Q: Which surface of the target does the binder cover?

A: The target is a heavy-metal-associated domain-containing protein from Pseudomonadota. The binder, an 88-residue minibinder, covers two helical stretches and the loops beside them.

Q: Here is the target sequence: MNQTFTVTGMTCGHCEAAIRRALAQLDPAAQVQIDRSQNRVDVAGSQQPREALAAAIRDEGYEVNP

And here is the starting binder: SNTEGWSESQIEQAAKALARAELERVYGSEAAEARRDFSHFLVSLLEEGVSFRVATEERALRFFREHGVEGAEEFARVALRIIREVVQ

Structure prediction before any mutation:
Amino acid sequence: MNQTFTVTGMTCGHCEAAIRRALAQLDPAAQVQIDRSQNRVDVAGSQQPREALAAAIRDEGYEVNP
Amino acid sequence: SNTEGWSESQIEQAAKALARAELERVYGSEAAEARRDFSHFLVSLLEEGVSFRVATEERALRFFREHGVEGAEEFARVALRIIREVVQ
Repeated sequence: MNQTFTVTGMTCGHCEAAIRRALAQLDPAAQVQIDRSQNRVDVAGSQQPREALAAAIRDEGYEVNP
Repeated sequence: SNTEGWSESQIEQAAKALARAELERVYGSEAAEARRDFSHFLVSLLEEGVSFRVATEERALRFFREHGVEGAEEFARVALRIIREVVQ
């Protein structure tokens, strides 16, 4: 299942690494695609609920729209 | 806390969890930016192979200044306090 999140506050390359690490810690099977210019994070291959994925991103300090 | 034997990834997770509460307390409305800056520093240590147990305030200060973090001196002290709370 592919879930798409709108994520604001991704202002540098470290942001991508931090988000990837947070999602991998939650679910190592997750396949993550990040596009900072579109404020977009796509997560495929995870069975985690959308809310858990969103929370992991928010815990890093980013804003995530529902 | 007793984190003897923890992997760097486990220390990272615990440090980020502690940081969430502590940075909210210290920085209030700026806590989200502080959490991002803190997490970026942890990533930098992991990428360079520097153990969290030996990270120094001087390294943190250098990192935060290099990345334009306001209040880098104070933030470096806060960041290292959080890390040390986890690893001690």

How are its variants judged?

A: Each is compared with the template, the best design so far. All structures and binding effects here are computed predictions, not experimental measurements.

Q: What happens with valine in place of the binder's Gln13?

A: Gln13, in the first helix, rests against the target's Gln25. Predicted affinity decreases sharply with valine. The variant has no reliable placement on the target; perhaps a short, branched side chain suits both the helix and its polar neighbor poorly.

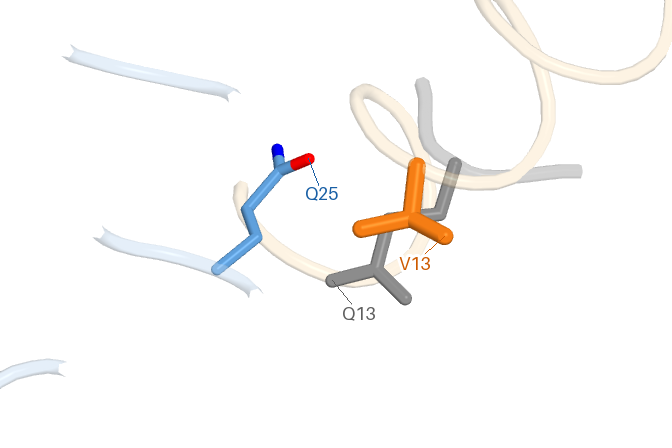
Valine (orange) in place of Gln13 (gray), overlaid on the template's pose, with target Gln25 in blue. Dashes in these pictures mark polar contacts in a single prediction; some don't hold up in repeat predictions, and the text doesn't count them.

Q: And aspartate in place of Arg35?

A: Arg35, in the binder's second helix, lies against the target's loop residue Gly61. The calculation strongly disfavors this mutation and yields no dependable complex. A negative charge may be repelled by the target's nearby Asp59 and Glu60.

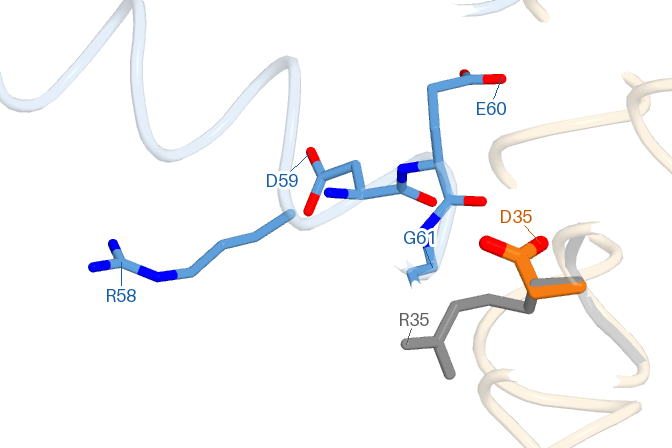
Aspartate in place of Arg35, overlaid on the template's pose, with target Arg58, Asp59, Glu60 and Gly61.

Q: What about tryptophan in place of Arg35?

A: This puts an aromatic ring where arginine meets the target's Gly61. Predicted binding is greatly reduced, and the docking is uncertain. Since tryptophan is neutral, repulsion cannot explain both results, which suggests that arginine's own charge or flexibility matters.

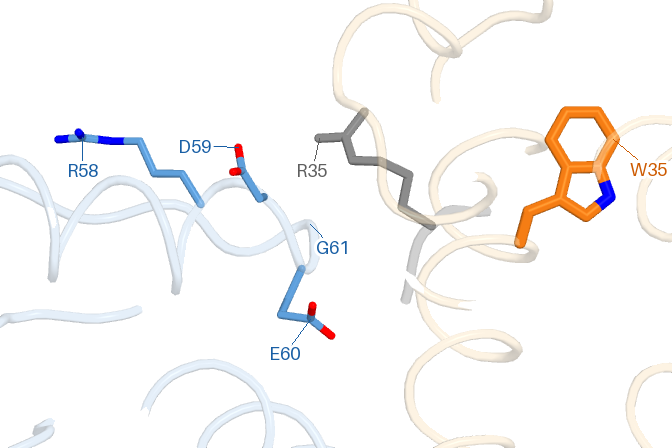
Tryptophan in place of Arg35, overlaid on the template's pose, with target Arg58 through Gly61.

Q: How does aspartate in place of Ser9 fare?

A: Ser9, in the first helix, only grazes the target's Arg21 and Gln25. Predicted affinity increases, and this variant becomes the template. Asp9 forms a salt bridge with Arg21, which the binder's Glu12 also engages. A marginal contact has probably become a useful charge pair.

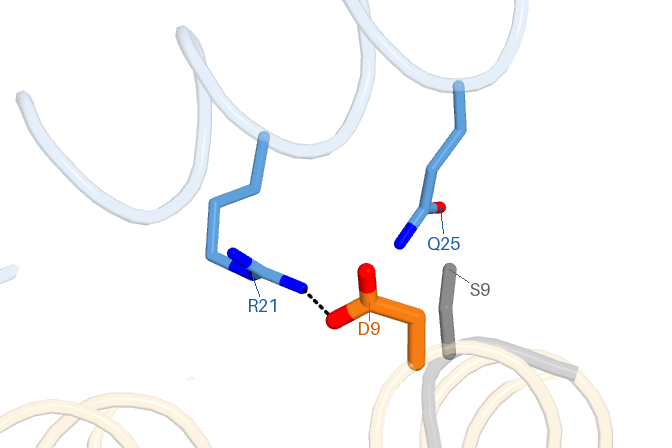
Aspartate in place of Ser9, with target Arg21 and Gln25.

Q: What does lysine in place of Arg20 do?

A: Arg20 reaches from the first helix to form a salt bridge with the target's Asp59. Lysine is expected to enhance affinity, so it joins Asp9 in the template. Lys20 keeps the bridge and also nestles against Asp59. Its smaller charged tip may simply fit there more comfortably.

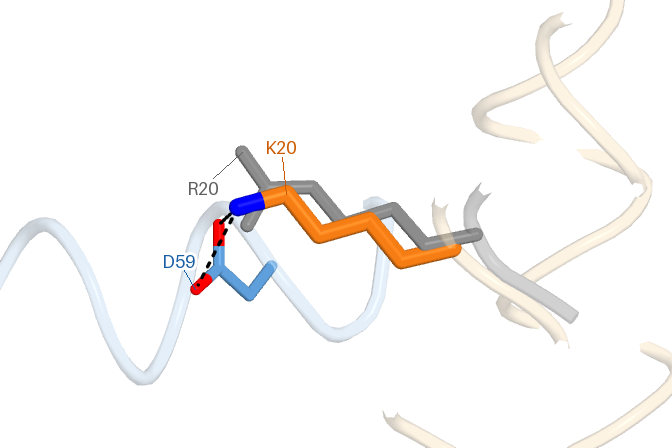
Lysine in place of Arg20, with target Asp59.

Q: And threonine in place of Glu47?

A: Glu47, in the second helix, brushes the target's His14 and Ala17. Predicted affinity decreases steeply. Thr47 has no lasting contact with the target. Elsewhere, binder Lys16 loses its hydrogen bond to target Gln25 and its packing against Glu60, and binder Arg35 loses a hydrogen bond to the backbone of target Asp59. Threonine is a poorer helix former and might shift how the binder sits, but the local contacts do not explain so large an effect.

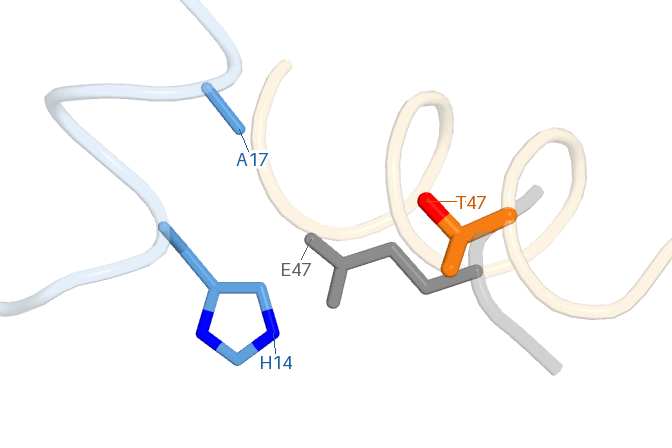
Threonine in place of Glu47, with target His14 and Ala17.

Q: What about glutamate in place of Val54?

A: Val54 lies in a binder loop and makes no persistent contact with the target. Predicted binding is improved, and the template now carries Glu54 along with Asp9 and Lys20. Glutamate does not engage the target either, so the contacts leave this gain unexplained.

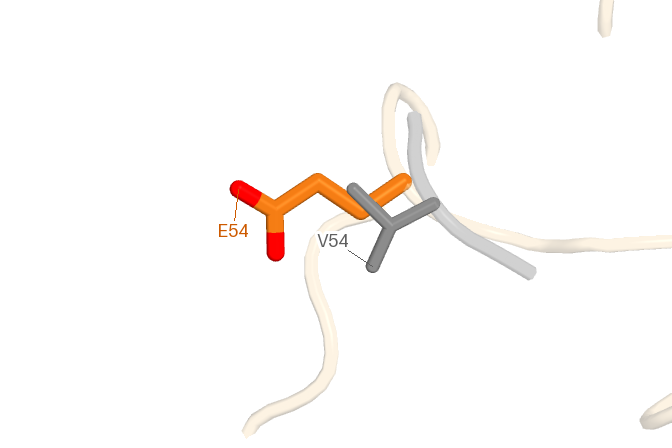
Glutamate in place of Val54, with no target residue near enough to be drawn.

Q: How does isoleucine in place of Arg36 compare?

A: Arg36, in the second helix, lies against the target's Gly61 and Tyr62 and hydrogen-bonds to the Gly61 backbone. Its own backbone also bonds to that of target Glu60. Isoleucine is strongly disfavored by the calculation.

Ile36 keeps the packing but neither hydrogen bond. Binder His40 gains a bond to the backbone of target Cys15, but the target's Arg21 loses its packing with Glu12, its Gly61 loses contact with Ala32, and its Arg58 backbone loses a bond from Arg35. Nonpolar contact alone seems insufficient along this loop.

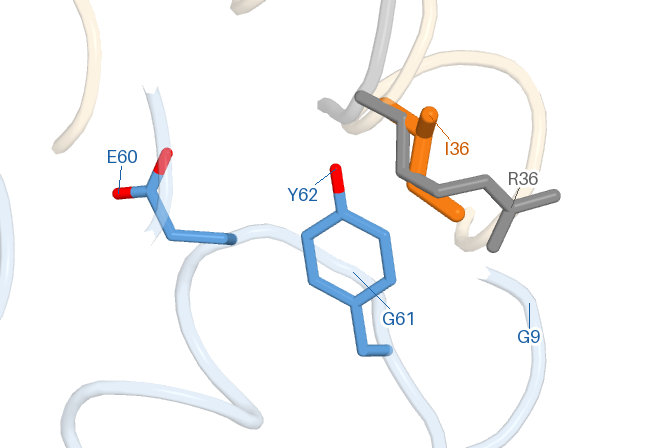
Isoleucine in place of Arg36, with target Gly9, Glu60, Gly61 and Tyr62.

Q: And methionine in place of Leu46?

A: Leu46, in the second helix, leans on the target's Arg21. The mutation is expected to reduce affinity substantially. Met46 still touches Arg21, while binder Arg35 loses its hydrogen bond to the backbone of target Arg58. The more flexible methionine may give looser support, though the contacts explain little of the drop.

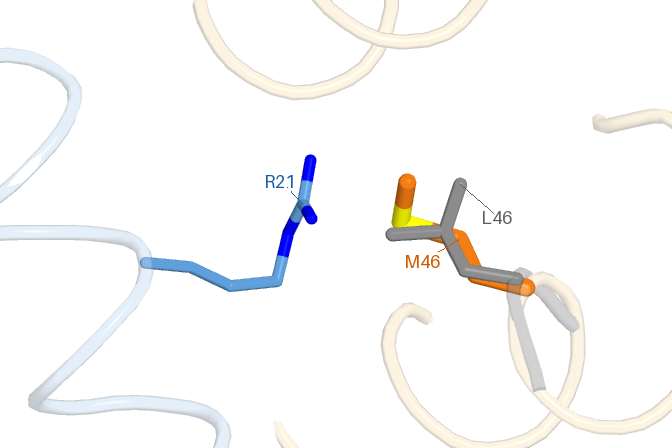
Methionine in place of Leu46, with target Arg21.

Q: What happens with leucine in place of Arg36?

A: This replaces the arginine lying along the target's Glu60, Gly61 and Tyr62. Predicted binding is much reduced, and no trustworthy arrangement emerges. Leucine suits helices better than isoleucine does, so the likelier shared problem is the loss of arginine's polar tip.

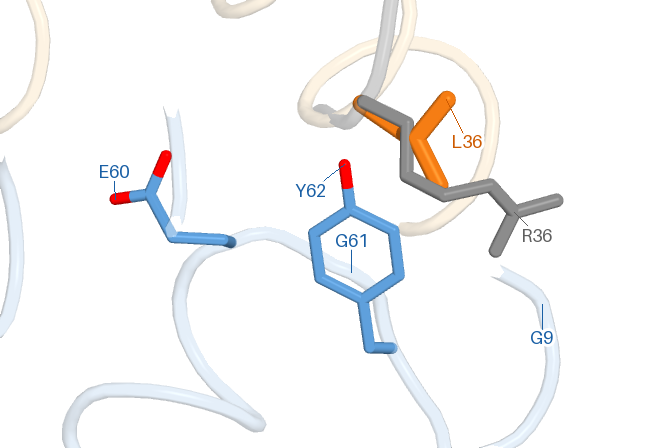
Leucine in place of Arg36, with target Gly9, Glu60, Gly61 and Tyr62.

Q: What about tryptophan in place of the binder's Glu12?

A: Glu12, in the first helix, lies against the target's Arg21, forms a salt bridge with it and hydrogen-bonds to target Gln25. Predicted affinity decreases greatly, leaving the binder's position uncertain. Tryptophan cannot supply the charge pair, and its bulk may add to the cost.

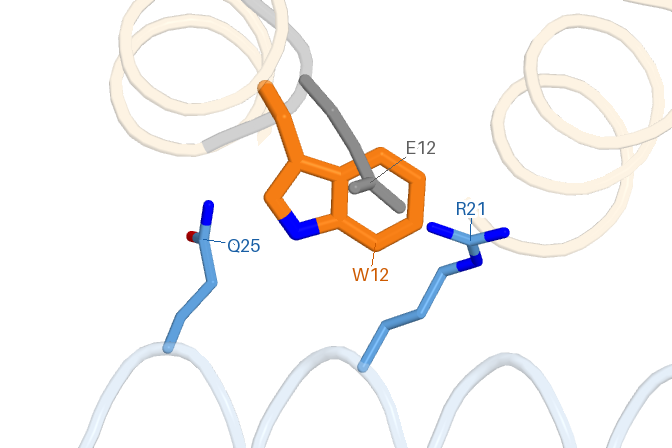
Tryptophan in place of Glu12, with target Arg21 and Gln25.

Q: And alanine in place of Arg36?

A: The side chain that meets the target's Gly61 and Tyr62 becomes a methyl group. The calculation heavily disfavors it. Ala36 retains only the backbone bond to target Glu60, and binder Arg35 no longer rests on Gly61. Alanine is unlikely to crowd anything, so arginine's side chain appears to contribute directly.

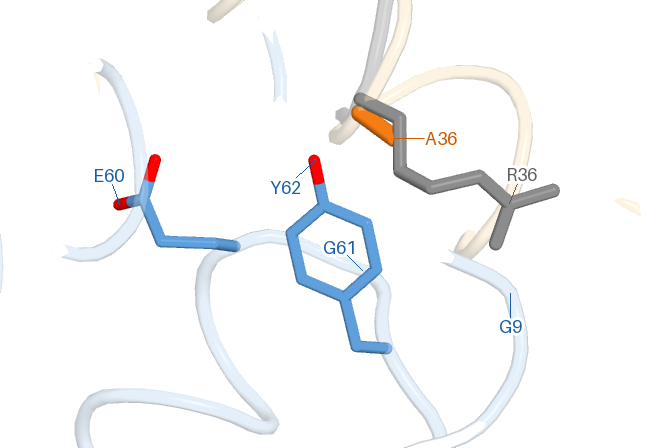
Alanine in place of Arg36, with target Gly9, Glu60, Gly61 and Tyr62.

Q: How does glutamate in place of Lys20 fare?

A: The template's Lys20 touches the target's Asp59 and pairs with its charge. Glutamate is expected to reduce affinity sharply, and the complex cannot be modelled with confidence. Both arginine and lysine form the salt bridge, whereas an acid probably repels Asp59.

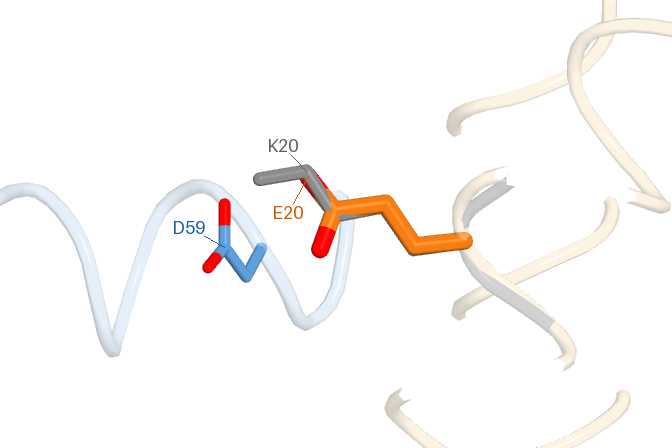
Glutamate in place of Lys20, overlaid on the template's pose, with target Asp59.

Q: And glutamate in place of Lys16?

A: Lys16, in the first helix, links the target's two helical stretches, hydrogen-bonding to Gln25 and lying against Glu60 in a salt bridge. Predicted binding is severely reduced, with no convincing placement. Reversing the charge likely turns attraction to Glu60 into repulsion.

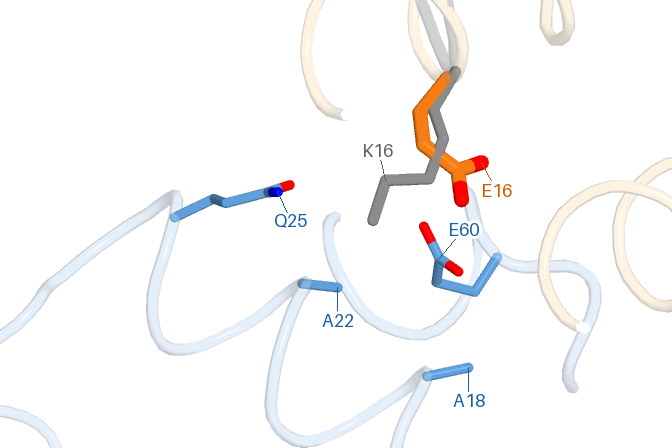
Glutamate in place of Lys16, overlaid on the template's pose, with target Ala18, Ala22, Gln25 and Glu60.

Q: What does leucine in place of Glu12 do?

A: A nonpolar residue of similar size replaces the acid that engages the target's Arg21 and Gln25. There is a large decrease in predicted affinity, and the docking is unresolved. Taken with tryptophan, this points to lost charge and hydrogen bonding more than to excess bulk.

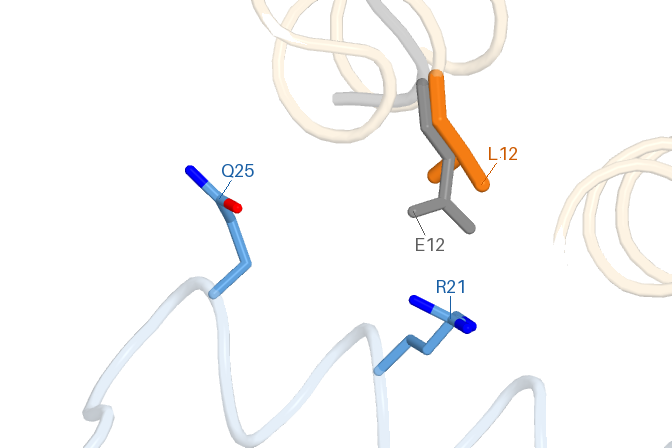
Leucine in place of Glu12, with target Arg21 and Gln25.

Q: What about tryptophan in place of Arg36?

A: Here a broad ring replaces the arginine beside the target's Gly61 and Tyr62. It is strongly disfavored by the calculation, which gives no reliable contacts. With small, branched and aromatic replacements all faring poorly, this loop seems to need arginine's combination of reach, charge and hydrogen-bond donors.

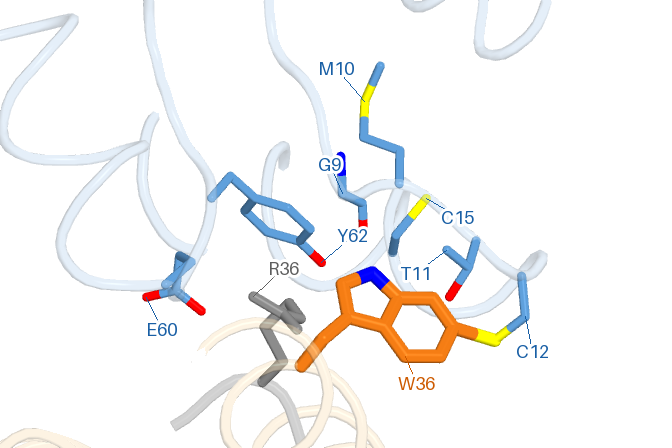
Tryptophan in place of Arg36, with target residues including Gly9, Cys12, Cys15, Glu60 and Tyr62.

Q: And arginine in place of Ser39?

A: Ser39, in the second helix, hydrogen-bonds to the target's Glu60. Predicted affinity decreases markedly. Arg39 lies against Glu60 and forms a salt bridge with it, but binder Lys20 and Ala32 lose their packing against target Asp59 and Gly61, respectively, and binder Arg35 loses its bond to the backbone of target Arg58. The longer side chain may push its neighbors away, costing more than the new bridge provides.

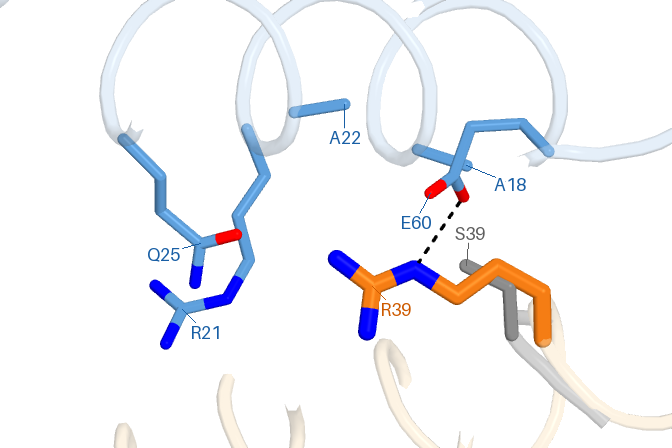
Arginine in place of Ser39, with target Ala18, Arg21, Ala22, Gln25 and Glu60.

Q: Which design ranks highest overall?

A: The one with aspartate in place of Ser9, lysine in place of Arg20 and glutamate in place of Val54. Its predicted binding is greatly improved over the start, and its interface is modelled with confidence.

Its sequence is: SNTEGWSEDQIEQAAKALAKAELERVYGSEAAEARRDFSHFLVSLLEEGVSFREATEERALRFFREHGVEGAEEFARVALRIIREVVQ

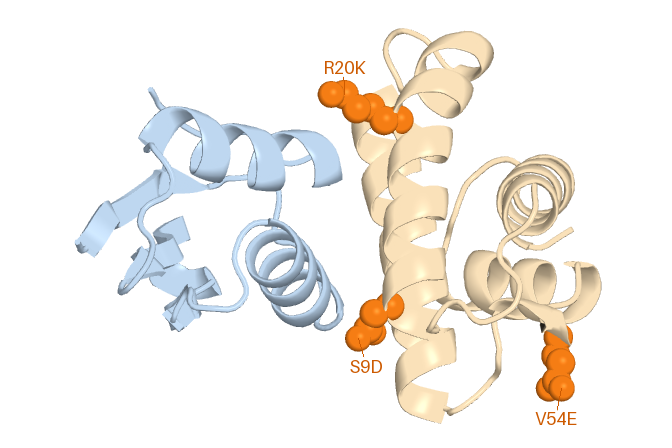
The whole final complex, with the target in pale blue, the binder in pale orange and the side chains that differ from the start as orange spheres.

Q: So what does this target want from a binder?

A: The predictions favor matched charges along the binder's first helix: acids at positions 9 and 12 for target Arg21, and lysines at 16 and 20 for target Glu60 and Asp59. Binder Gln13 is preferred to valine beside target Gln25.

In the second helix, they favor arginines at 35 and 36 to bond with the target's backbone between Arg58 and Gly61, a small polar serine at 39, and leucine at 46. Glutamate is favored at 47 and 54 despite little or no contact. The binder's His40, Val43, Phe63 and His67 cover target His14, though no variant tests them.

The calculations argue against reversing the paired charges, trading polar contacts for hydrophobic ones, or putting a long side chain at 39. Even a conservative swap or an added salt bridge can come with lower predicted affinity and lost contacts elsewhere.